Reading a Mixed-Charge Binding Site: A Nanobody Against an MSP Domain Protein

An arginine on a strand is the most distinctive residue of this site. It is a long, positively charged side chain that the binder meets with both an acid and other arginines. The target is an MSP domain-containing protein from Heligmosomoides polygyrus, and the binder is a nanobody. All structures and binding outcomes here come from computation; none was measured in a laboratory.

Target sequence: MPFKIEPAEVTLPAAGGQSTHQLQNNTDKKMMFKVKSSNNDEYRVKPVFGFIEPTGNASIEVIRLNGAPCNDRLVVQFAPAPSDATDAKEAFGKVEEPMAMFTINLTAT

Starting binder sequence: QVQLQESGGGLVQAGGSLRLSCAASGSIDSNHAMGWYRQAPGKQREFVAISDPRRNDVAGSVKGRFTISRDNAKNTVYLQMNSLEPEDTAVYYCNVFGETRSYWGQGTQVTVSA

Here is the predicted structure of the unmutated complex.
Amino acid sequence: MPFKIEPAEVTLPAAGGQSTHQLQNNTDKKMMFKVKSSNNDEYRVKPVFGFIEPTGNASIEVIRLNGAPCNDRLVVQFAPAPSDATDAKEAFGKVEEPMAMFTINLTAT
Amino acid sequence: QVQLQESGGGLVQAGGSLRLSCAASGSIDSNHAMGWYRQAPGKQREFVAISDPRRNDVAGSVKGRFTISRDNAKNTVYLQMNSLEPEDTAVYYCNVFGETRSYWGQGTQVTVSA
Repeated sequence: MPFKIEPAEVTLPAAGGQSTHQLQNNTDKKMMFKVKSSNNDEYRVKPVFGFIEPTGNASIEVIRLNGAPCNDRLVVQFAPAPSDATDAKEAFGKVEEPMAMFTINLTAT
Repeated sequence: QVQLQESGGGLVQAGGSLRLSCAASGSIDSNHAMGWYRQAPGKQREFVAISDPRRNDVAGSVKGRFTISRDNAKNTVYLQMNSLEPEDTAVYYCNVFGETRSYWGQGTQVTVSA
């Protein structure tokens, strides 16, 4: 698999919690990622844009804030990083189609 | 670049209070989230509190005892810690993050004696 997210699902307390997810770039190219959340009110993700070196990993942290129990998701998009890119948010603004997308399932109980 | 200056840690007896402060300098605005994490010996760093444009919140384990507040004019975030217990003993880290980057303070030790 060119990309992997570990873990790809988490259950967190609805009152609050945190999880960490590794984004694996199993390609020989520098990649960049963008994270979209179905629920920006009760979840914060850090960072939401970043780079991953060839054969490298990046970490994202998911913070659950106090709220009602619910099911949500994060969508992680991957795209090749332009060779001269220094800002992943700016570079992702030029992407028309991501190379791949993965879902992280978020369950709050 | 963002630089963080933490203060307010120390030794306190159980039941006591401390107020942590973290002043941020550099290129930061009110859209960045500011918050606190802590790490006890042998444990993973855990989320404690956040202040961002939508809300202030604290982790469930400290709700009712800890309060976060923010002075945007000074780019400073505060953590008021009341009713401290020995399990609150940890290094407390200030954290500032936006969409692409995260900045960490050096940490301030909080020790709560029985």

Numbering runs sequentially along each chain, not by an antibody scheme. The arginine is the target's R44. In the starting model, the binder's D52 forms a salt bridge with it, while the binder's R54 and R55 place like charge nearby. Around it lie the target's acidic D41 and E42, the greasy I63 and L65, and the basic K46 and K89. In CDR3, the binder's E99 pairs with K89 and also bonds, backbone to backbone, with the target's V48 and F49. Each variant below is compared with the reference, the best design so far.

1. The first variant is I50L + D57N, both in CDR2. In the starting design, I50 packs against the target's L65; D57 also packs there, and its side chain hydrogen-bonds to the backbone of N66. Predicted binding after I50L + D57N is stronger, so the variant becomes the reference. L50 keeps the L65 contact, while N57 keeps both of D57's contacts and adds packing on N66. Asparagine probably suits this spot because it is polar without carrying a charge, but the two substitutions came together and their shares cannot be separated here.

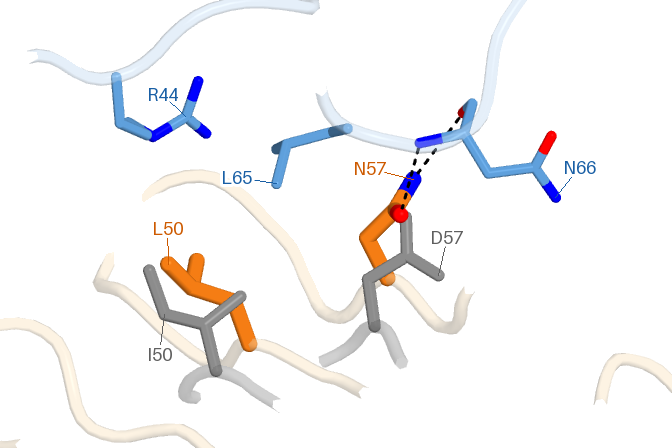
Close-up of I50L + D57N with the target's R44, L65 and N66; old side chains are gray, new ones orange and the target's residues blue. Each close-up shows one of several predicted models, with close polar atoms joined by dashes; the discussion ignores those that don't recur across predictions.

2. Next comes G98D, in CDR3. G98 makes no steady contact with the target, so the substitution puts a negative charge where there was no side chain at all. Applied to this binder, G98D is predicted to be beneficial for binding the target, and it joins the reference. Yet D98 makes no steady contact either, and the backbone hydrogen bond from the binder's F47 to the target's Q18 drops out of the model. The contacts do not explain the gain.

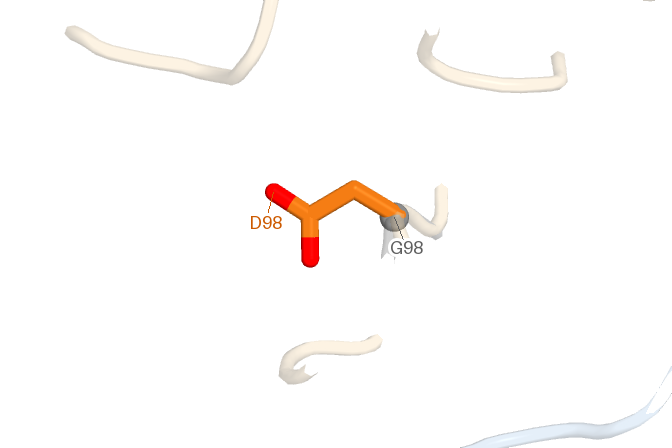
Close-up of G98D, with no target residue near enough to be drawn.

3. R54Y replaces a CDR2 arginine with a neutral aromatic residue. In the reference, R54 forms a salt bridge with the target's D41, packs on N40 and hydrogen-bonds to that residue's backbone, although it also sits near the like-charged R44. Scoring R54Y suggests poorer binding to the target, and the reference stays as it was. Y54 has no steady contact with the target. The side-chain bond from the binder's R55 to the backbone of N66 is lost too, while F47 regains its bond to Q18. The likeliest reason is that tyrosine has no positive charge to offer D41.

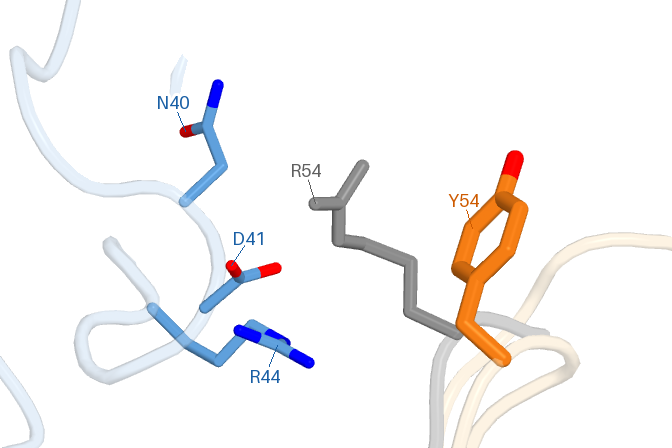
Close-up of R54Y with the target's N40, D41 and R44.

4. R54H tests the same position with a smaller ring that can carry a positive charge but is mostly neutral near physiological pH. The arginine it replaces has the contacts just described, with D41 and N40. Predicted affinity for the target after R54H: reduced. The variant is set aside. H54 holds no steady contact, and the changes elsewhere repeat those of R54Y, with R55 losing N66 and F47 regaining Q18. A weak, partial charge is probably a poor substitute for arginine's full one beside D41.

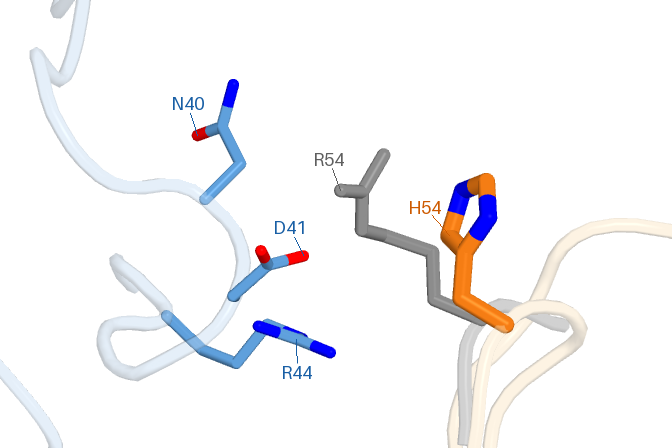
Close-up of R54H with the target's N40, D41 and R44.

5. N95I moves to CDR3, where N95 hydrogen-bonds to the target's K46. Isoleucine cannot make that bond with its side chain, but it is bulkier and greasier. Against the target, N95I is predicted to make for an essentially unchanged binder, and the reference keeps N95. I95 packs on K46 instead. Elsewhere, Y37 gains a hydrogen bond to E61, while R55 loses its bond to N66. Packing against the carbon-rich part of the lysine side chain may make up for the lost polar contact.

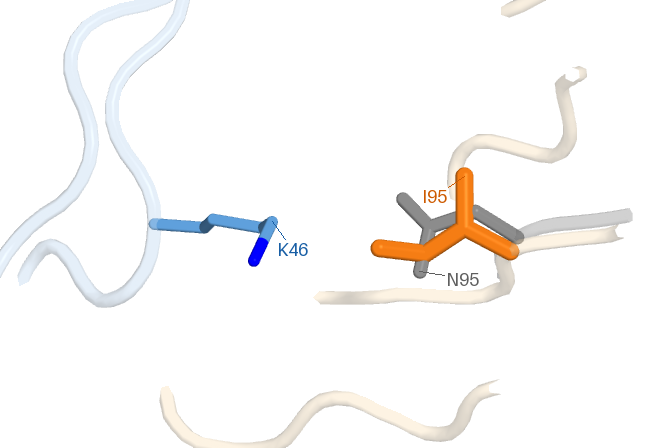
Close-up of N95I with the target's K46.

6. N57L returns to CDR2. N57 packs on the target's L65 and N66, and its side chain hydrogen-bonds to the backbone of N66. Leucine is similar in size but wholly nonpolar. Following N57L, this binder is predicted to bind the target far more weakly, so N57 stays. L57 still packs on L65, but both contacts with N66 are gone and the binder shifts on the target. R45 loses its backbone bond to Q18, F47 its packing on L65, and R54 its bond to the backbone of N40. Leucine's inability to hydrogen-bond through its side chain is the likely root of the trouble.

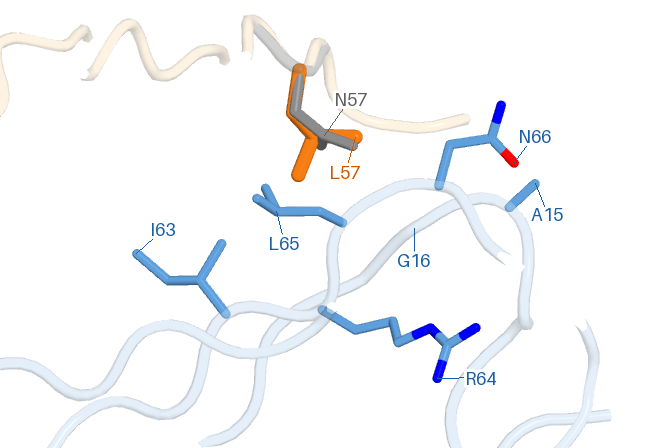
Close-up of N57L, with the old binder laid onto the new pose, and the target's A15, G16, I63, R64, L65 and N66.

7. A59V enlarges a small side chain near the end of CDR2. A59 only grazes the target's A15 and N66. Binding after A59V is predicted to be stronger, and V59 is carried forward in the reference. V59 packs on the target's G16, and Y37 now hydrogen-bonds to both K46 and E61. There is a cost: R54 gives up its contacts with N40, though it keeps its salt bridge with D41. The extra bulk probably fills space that alanine leaves open beside the glycine.

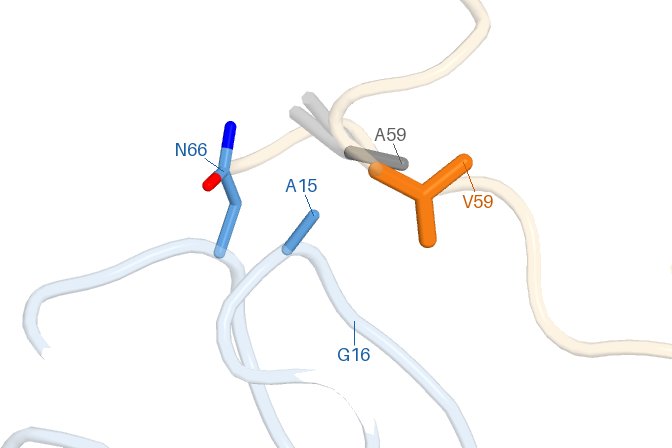
Close-up of A59V with the target's A15, G16 and N66.

8. L50I reverses one of the first substitutions, now in a changed background. L50 lies in CDR2 and makes only light contact with the target's R44 and L65. Applied to this binder, L50I is predicted to be roughly neutral for binding the target, and L50 stays. I50 packs on L65, and R54 picks up packing on N40. The two side chains are equally greasy and nearly the same size, which probably explains the tie. It also hints that D57N did more than I50L in the first variant, though the background has since changed.

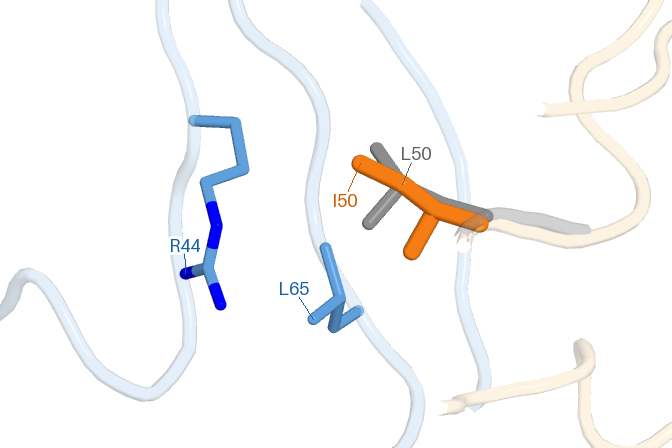
Close-up of L50I with the target's R44 and L65.

9. T100V exchanges a hydroxyl for a methyl group in CDR3, where T100 packs on the target's F49. Scoring T100V suggests nearly unchanged binding to the target, so the reference keeps T100. V100 packs on F49 just as threonine did. The two residues have almost the same shape, and no hydrogen bond from the threonine side chain to the target is modelled, so little seems to be lost.

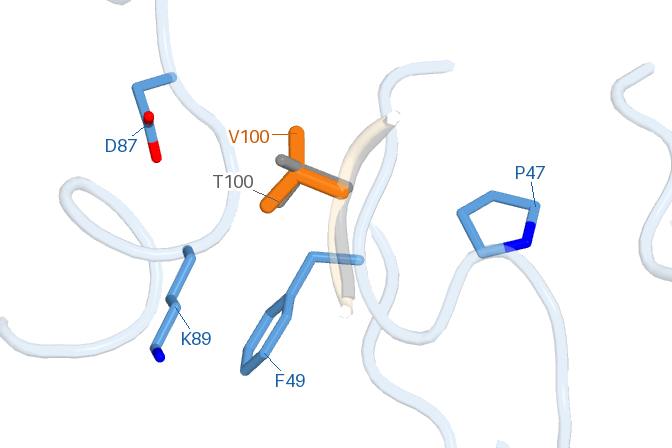
Close-up of T100V with the target's P47, F49, D87 and K89.

10. R55F + N95F puts one phenylalanine in CDR2 and another in CDR3. R55 is among the busiest residues of the interface: its side chain hydrogen-bonds to the backbones of the target's D41 and N66, forms a salt bridge with E42 and packs on L65. N95 hydrogen-bonds to K46. Predicted affinity for the target after R55F + N95F: greatly reduced. The variant is dropped. F55 packs only on D41, F95 merely grazes K46, and Y37 also loses its bond to K46. New packing by Y37 and L50 does not make up the difference. Losing arginine's charge and hydrogen bonds is a likely cause, though the pair cannot be untangled.

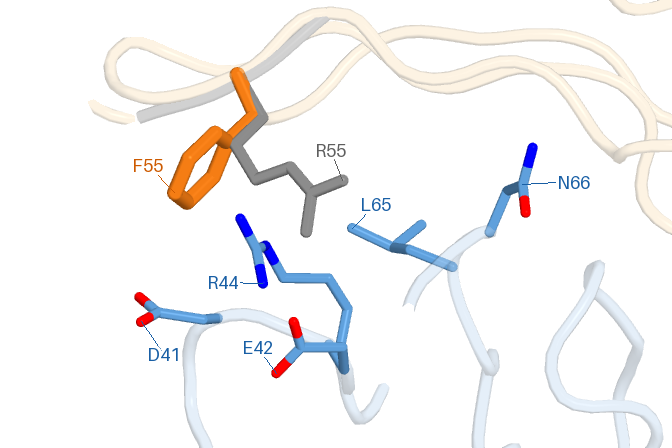
Close-up of R55F with the target's D41, E42, R44, L65 and N66.

11. R54K keeps the positive charge at position 54 but changes the group that carries it. In the present reference, R54 forms a salt bridge with the target's D41 and lies close to R44. Against the target, R54K is predicted to make for a binder about as good as before, and R54 is retained. K54 shows only a faint contact with R44, and the bridge to D41 is no longer modelled. A positive charge in the neighborhood of D41 may be enough, which would fit the weaker predictions for tyrosine and histidine.

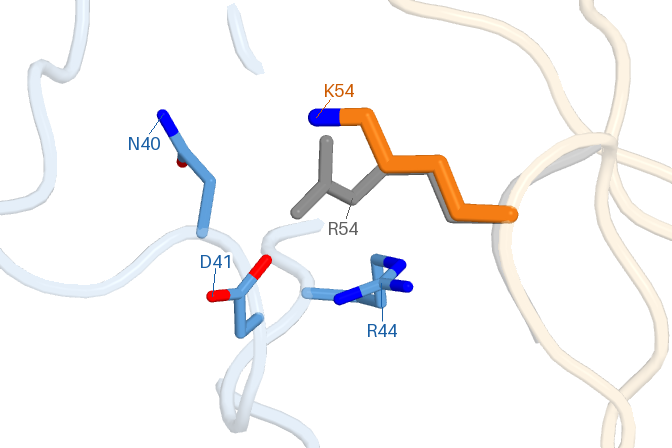
Close-up of R54K with the target's N40, D41 and R44.

12. R55P + V58A changes two CDR2 positions. R55 has the contacts with D41, N66, E42 and L65 already described, while V58 hydrogen-bonds to N66 through its backbone. Following R55P + V58A, this binder is predicted to bind the target much more weakly, and neither substitution is kept. The binder settles in a different pose, where P55 touches the target's M101 only lightly and A58 has no steady contact. Proline offers neither charge nor a side-chain hydrogen bond, a probable handicap here, but the share owed to V58A is unknown.

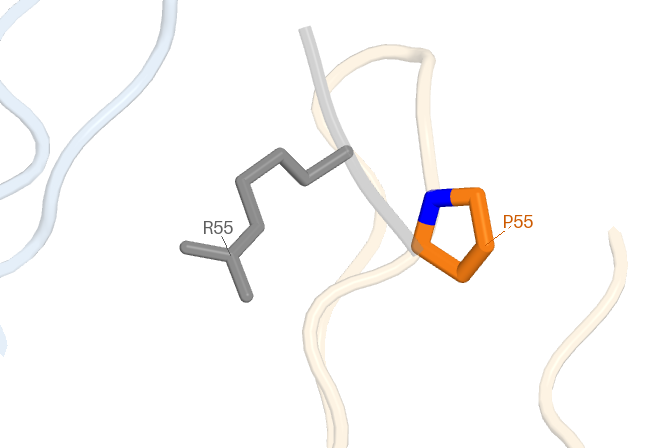
Close-up of R55P, with the old binder laid onto the new pose and no target residue near enough to be drawn.

13. T100L places a larger, greasy side chain where T100 packs on the target's F49. Binding after T100L is predicted to be about the same, so T100 remains. L100 packs on F49 and also reaches K89. The added contact brings no clear benefit, perhaps because the gain in greasy surface is small.

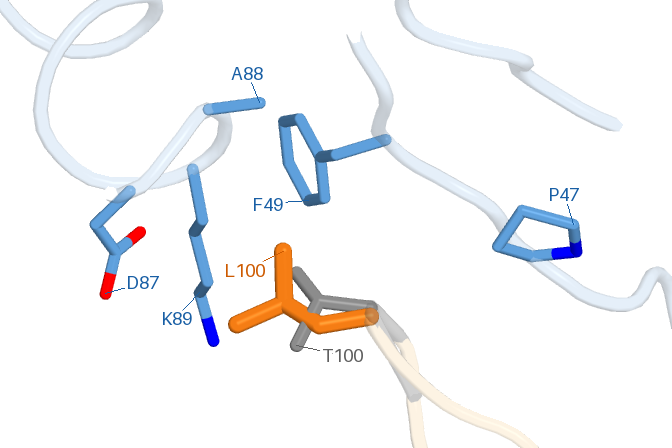
Close-up of T100L with the target's P47, F49, D87, A88 and K89.

14. V59I extends the valine in CDR2 that packs on the target's G16. Applied to this binder, V59I is predicted to be close to neutral for binding the target, and V59 stays. I59 packs on G16 as well. Valine probably supplies most of the useful bulk already, leaving the longer side chain little to add.

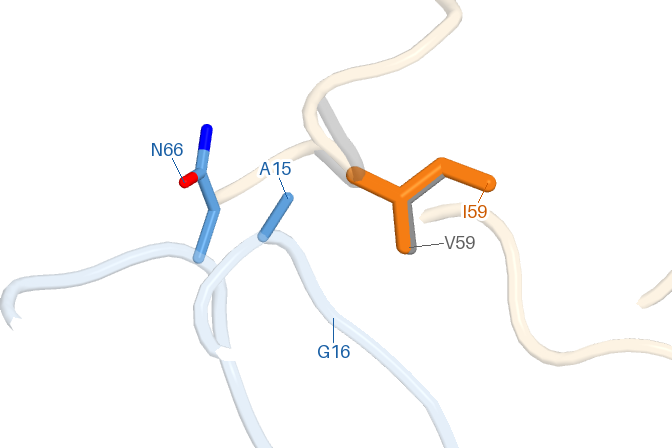
Close-up of V59I with the target's A15, G16 and N66.

15. E99D shortens the CDR3 acid that forms a salt bridge with the target's K89, packs on V48, F49 and K89, and pairs through its backbone with V48 and F49. Scoring E99D suggests practically unchanged binding to the target, and the reference keeps E99. D99 reproduces every one of these contacts. The negative charge is preserved, which is probably what counts most in the side chain.

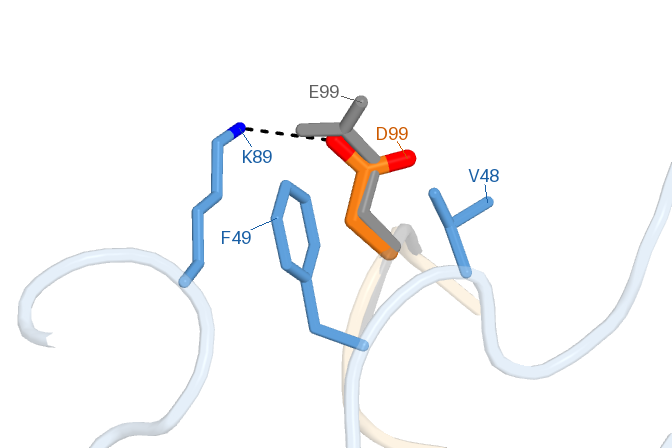
Close-up of E99D with the target's V48, F49 and K89.

16. D52F + R55Y removes two charges of opposite sign from CDR2. D52 forms the salt bridge with the target's R44, while R55 bridges to E42, bonds to the backbones of D41 and N66, and packs on L65. Predicted affinity for the target after D52F + R55Y: sharply reduced. The reference is unchanged. The model no longer places the binder reliably, so no new contacts can be read from it. Losing both charges is a plausible cause, but nothing here shows which loss matters more.

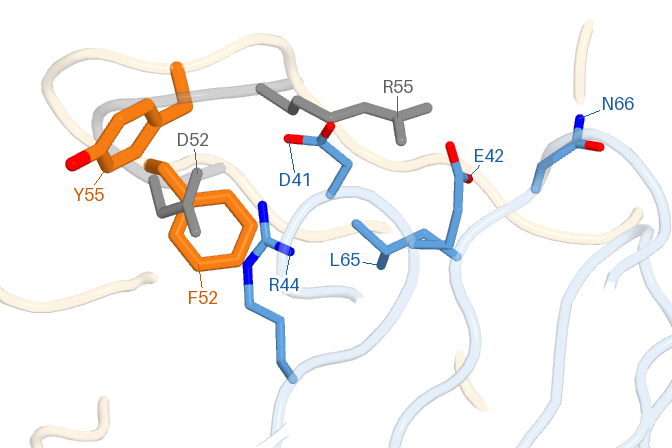
Close-up of D52F + R55Y, with the variant laid onto the earlier design's pose, and the target's D41, E42, R44, L65 and N66.

17. T100I tries a branched, greasy residue in CDR3 in place of T100, which packs on the target's F49. Against the target, T100I is predicted to make for a binder much like the reference, which keeps its threonine. I100 packs on K89 rather than F49. One modest packing contact replaces another, which may be why the balance hardly moves.

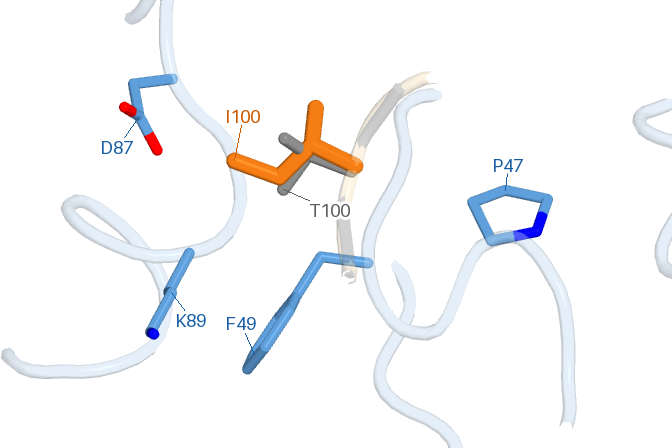
Close-up of T100I with the target's P47, F49, D87 and K89.

The overall best is therefore the reference set by A59V, which carries I50L, D57N, A59V and G98D. It is predicted to bind far better than the starting design.

Final binder sequence: QVQLQESGGGLVQAGGSLRLSCAASGSIDSNHAMGWYRQAPGKQREFVALSDPRRNNVVGSVKGRFTISRDNAKNTVYLQMNSLEPEDTAVYYCNVFDETRSYWGQGTQVTVSA

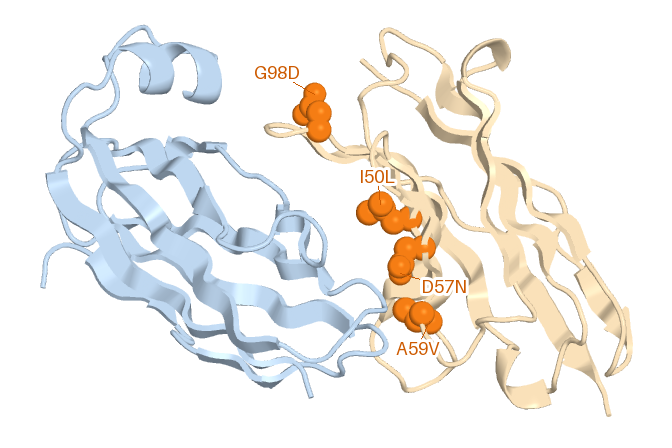
The whole final complex, with the target pale blue, the binder pale orange and the side chains that differ from the start shown as orange spheres.

What this target wants from a binder is, first, charges placed to match its own. The predictions favor an acid at binder position 99, facing K89, where glutamate and aspartate serve about equally. They favor a full positive charge at 54, near D41: arginine and lysine come out alike, while tyrosine and histidine do worse. Arginine at 55 reaches E42, D41, N66 and L65 at once. Every variant that replaced it fell far behind, but each also changed another position, so its importance is likely rather than isolated. The same caution covers aspartate at 52, which faces R44.

Position 57 calls for a side chain that can hydrogen-bond to the backbone of N66. Asparagine does this, and leucine is the clearest single substitution to avoid. At 59, a medium-sized greasy residue packing on G16 is favored over alanine, with valine and isoleucine about equal. Positions 50 and 100 are forgiving: leucine and isoleucine tie at 50, and threonine, valine, leucine and isoleucine tie at 100. Position 95 accepts asparagine or isoleucine against K46, while phenylalanine there was tried only alongside R55F. Aspartate at 98 is favored for reasons the contacts do not reveal.

The framework contributes too. In the final model Y37 bonds to K46 and E61, R45 and F47 bond to Q18 through their backbones, and F47 packs on I63 and L65. The predictions favor leaving this foundation in place, keeping the charged and hydrogen-bonding side chains of CDR2, and adding greasy bulk only where, as at 59, it costs no polar partner of its own.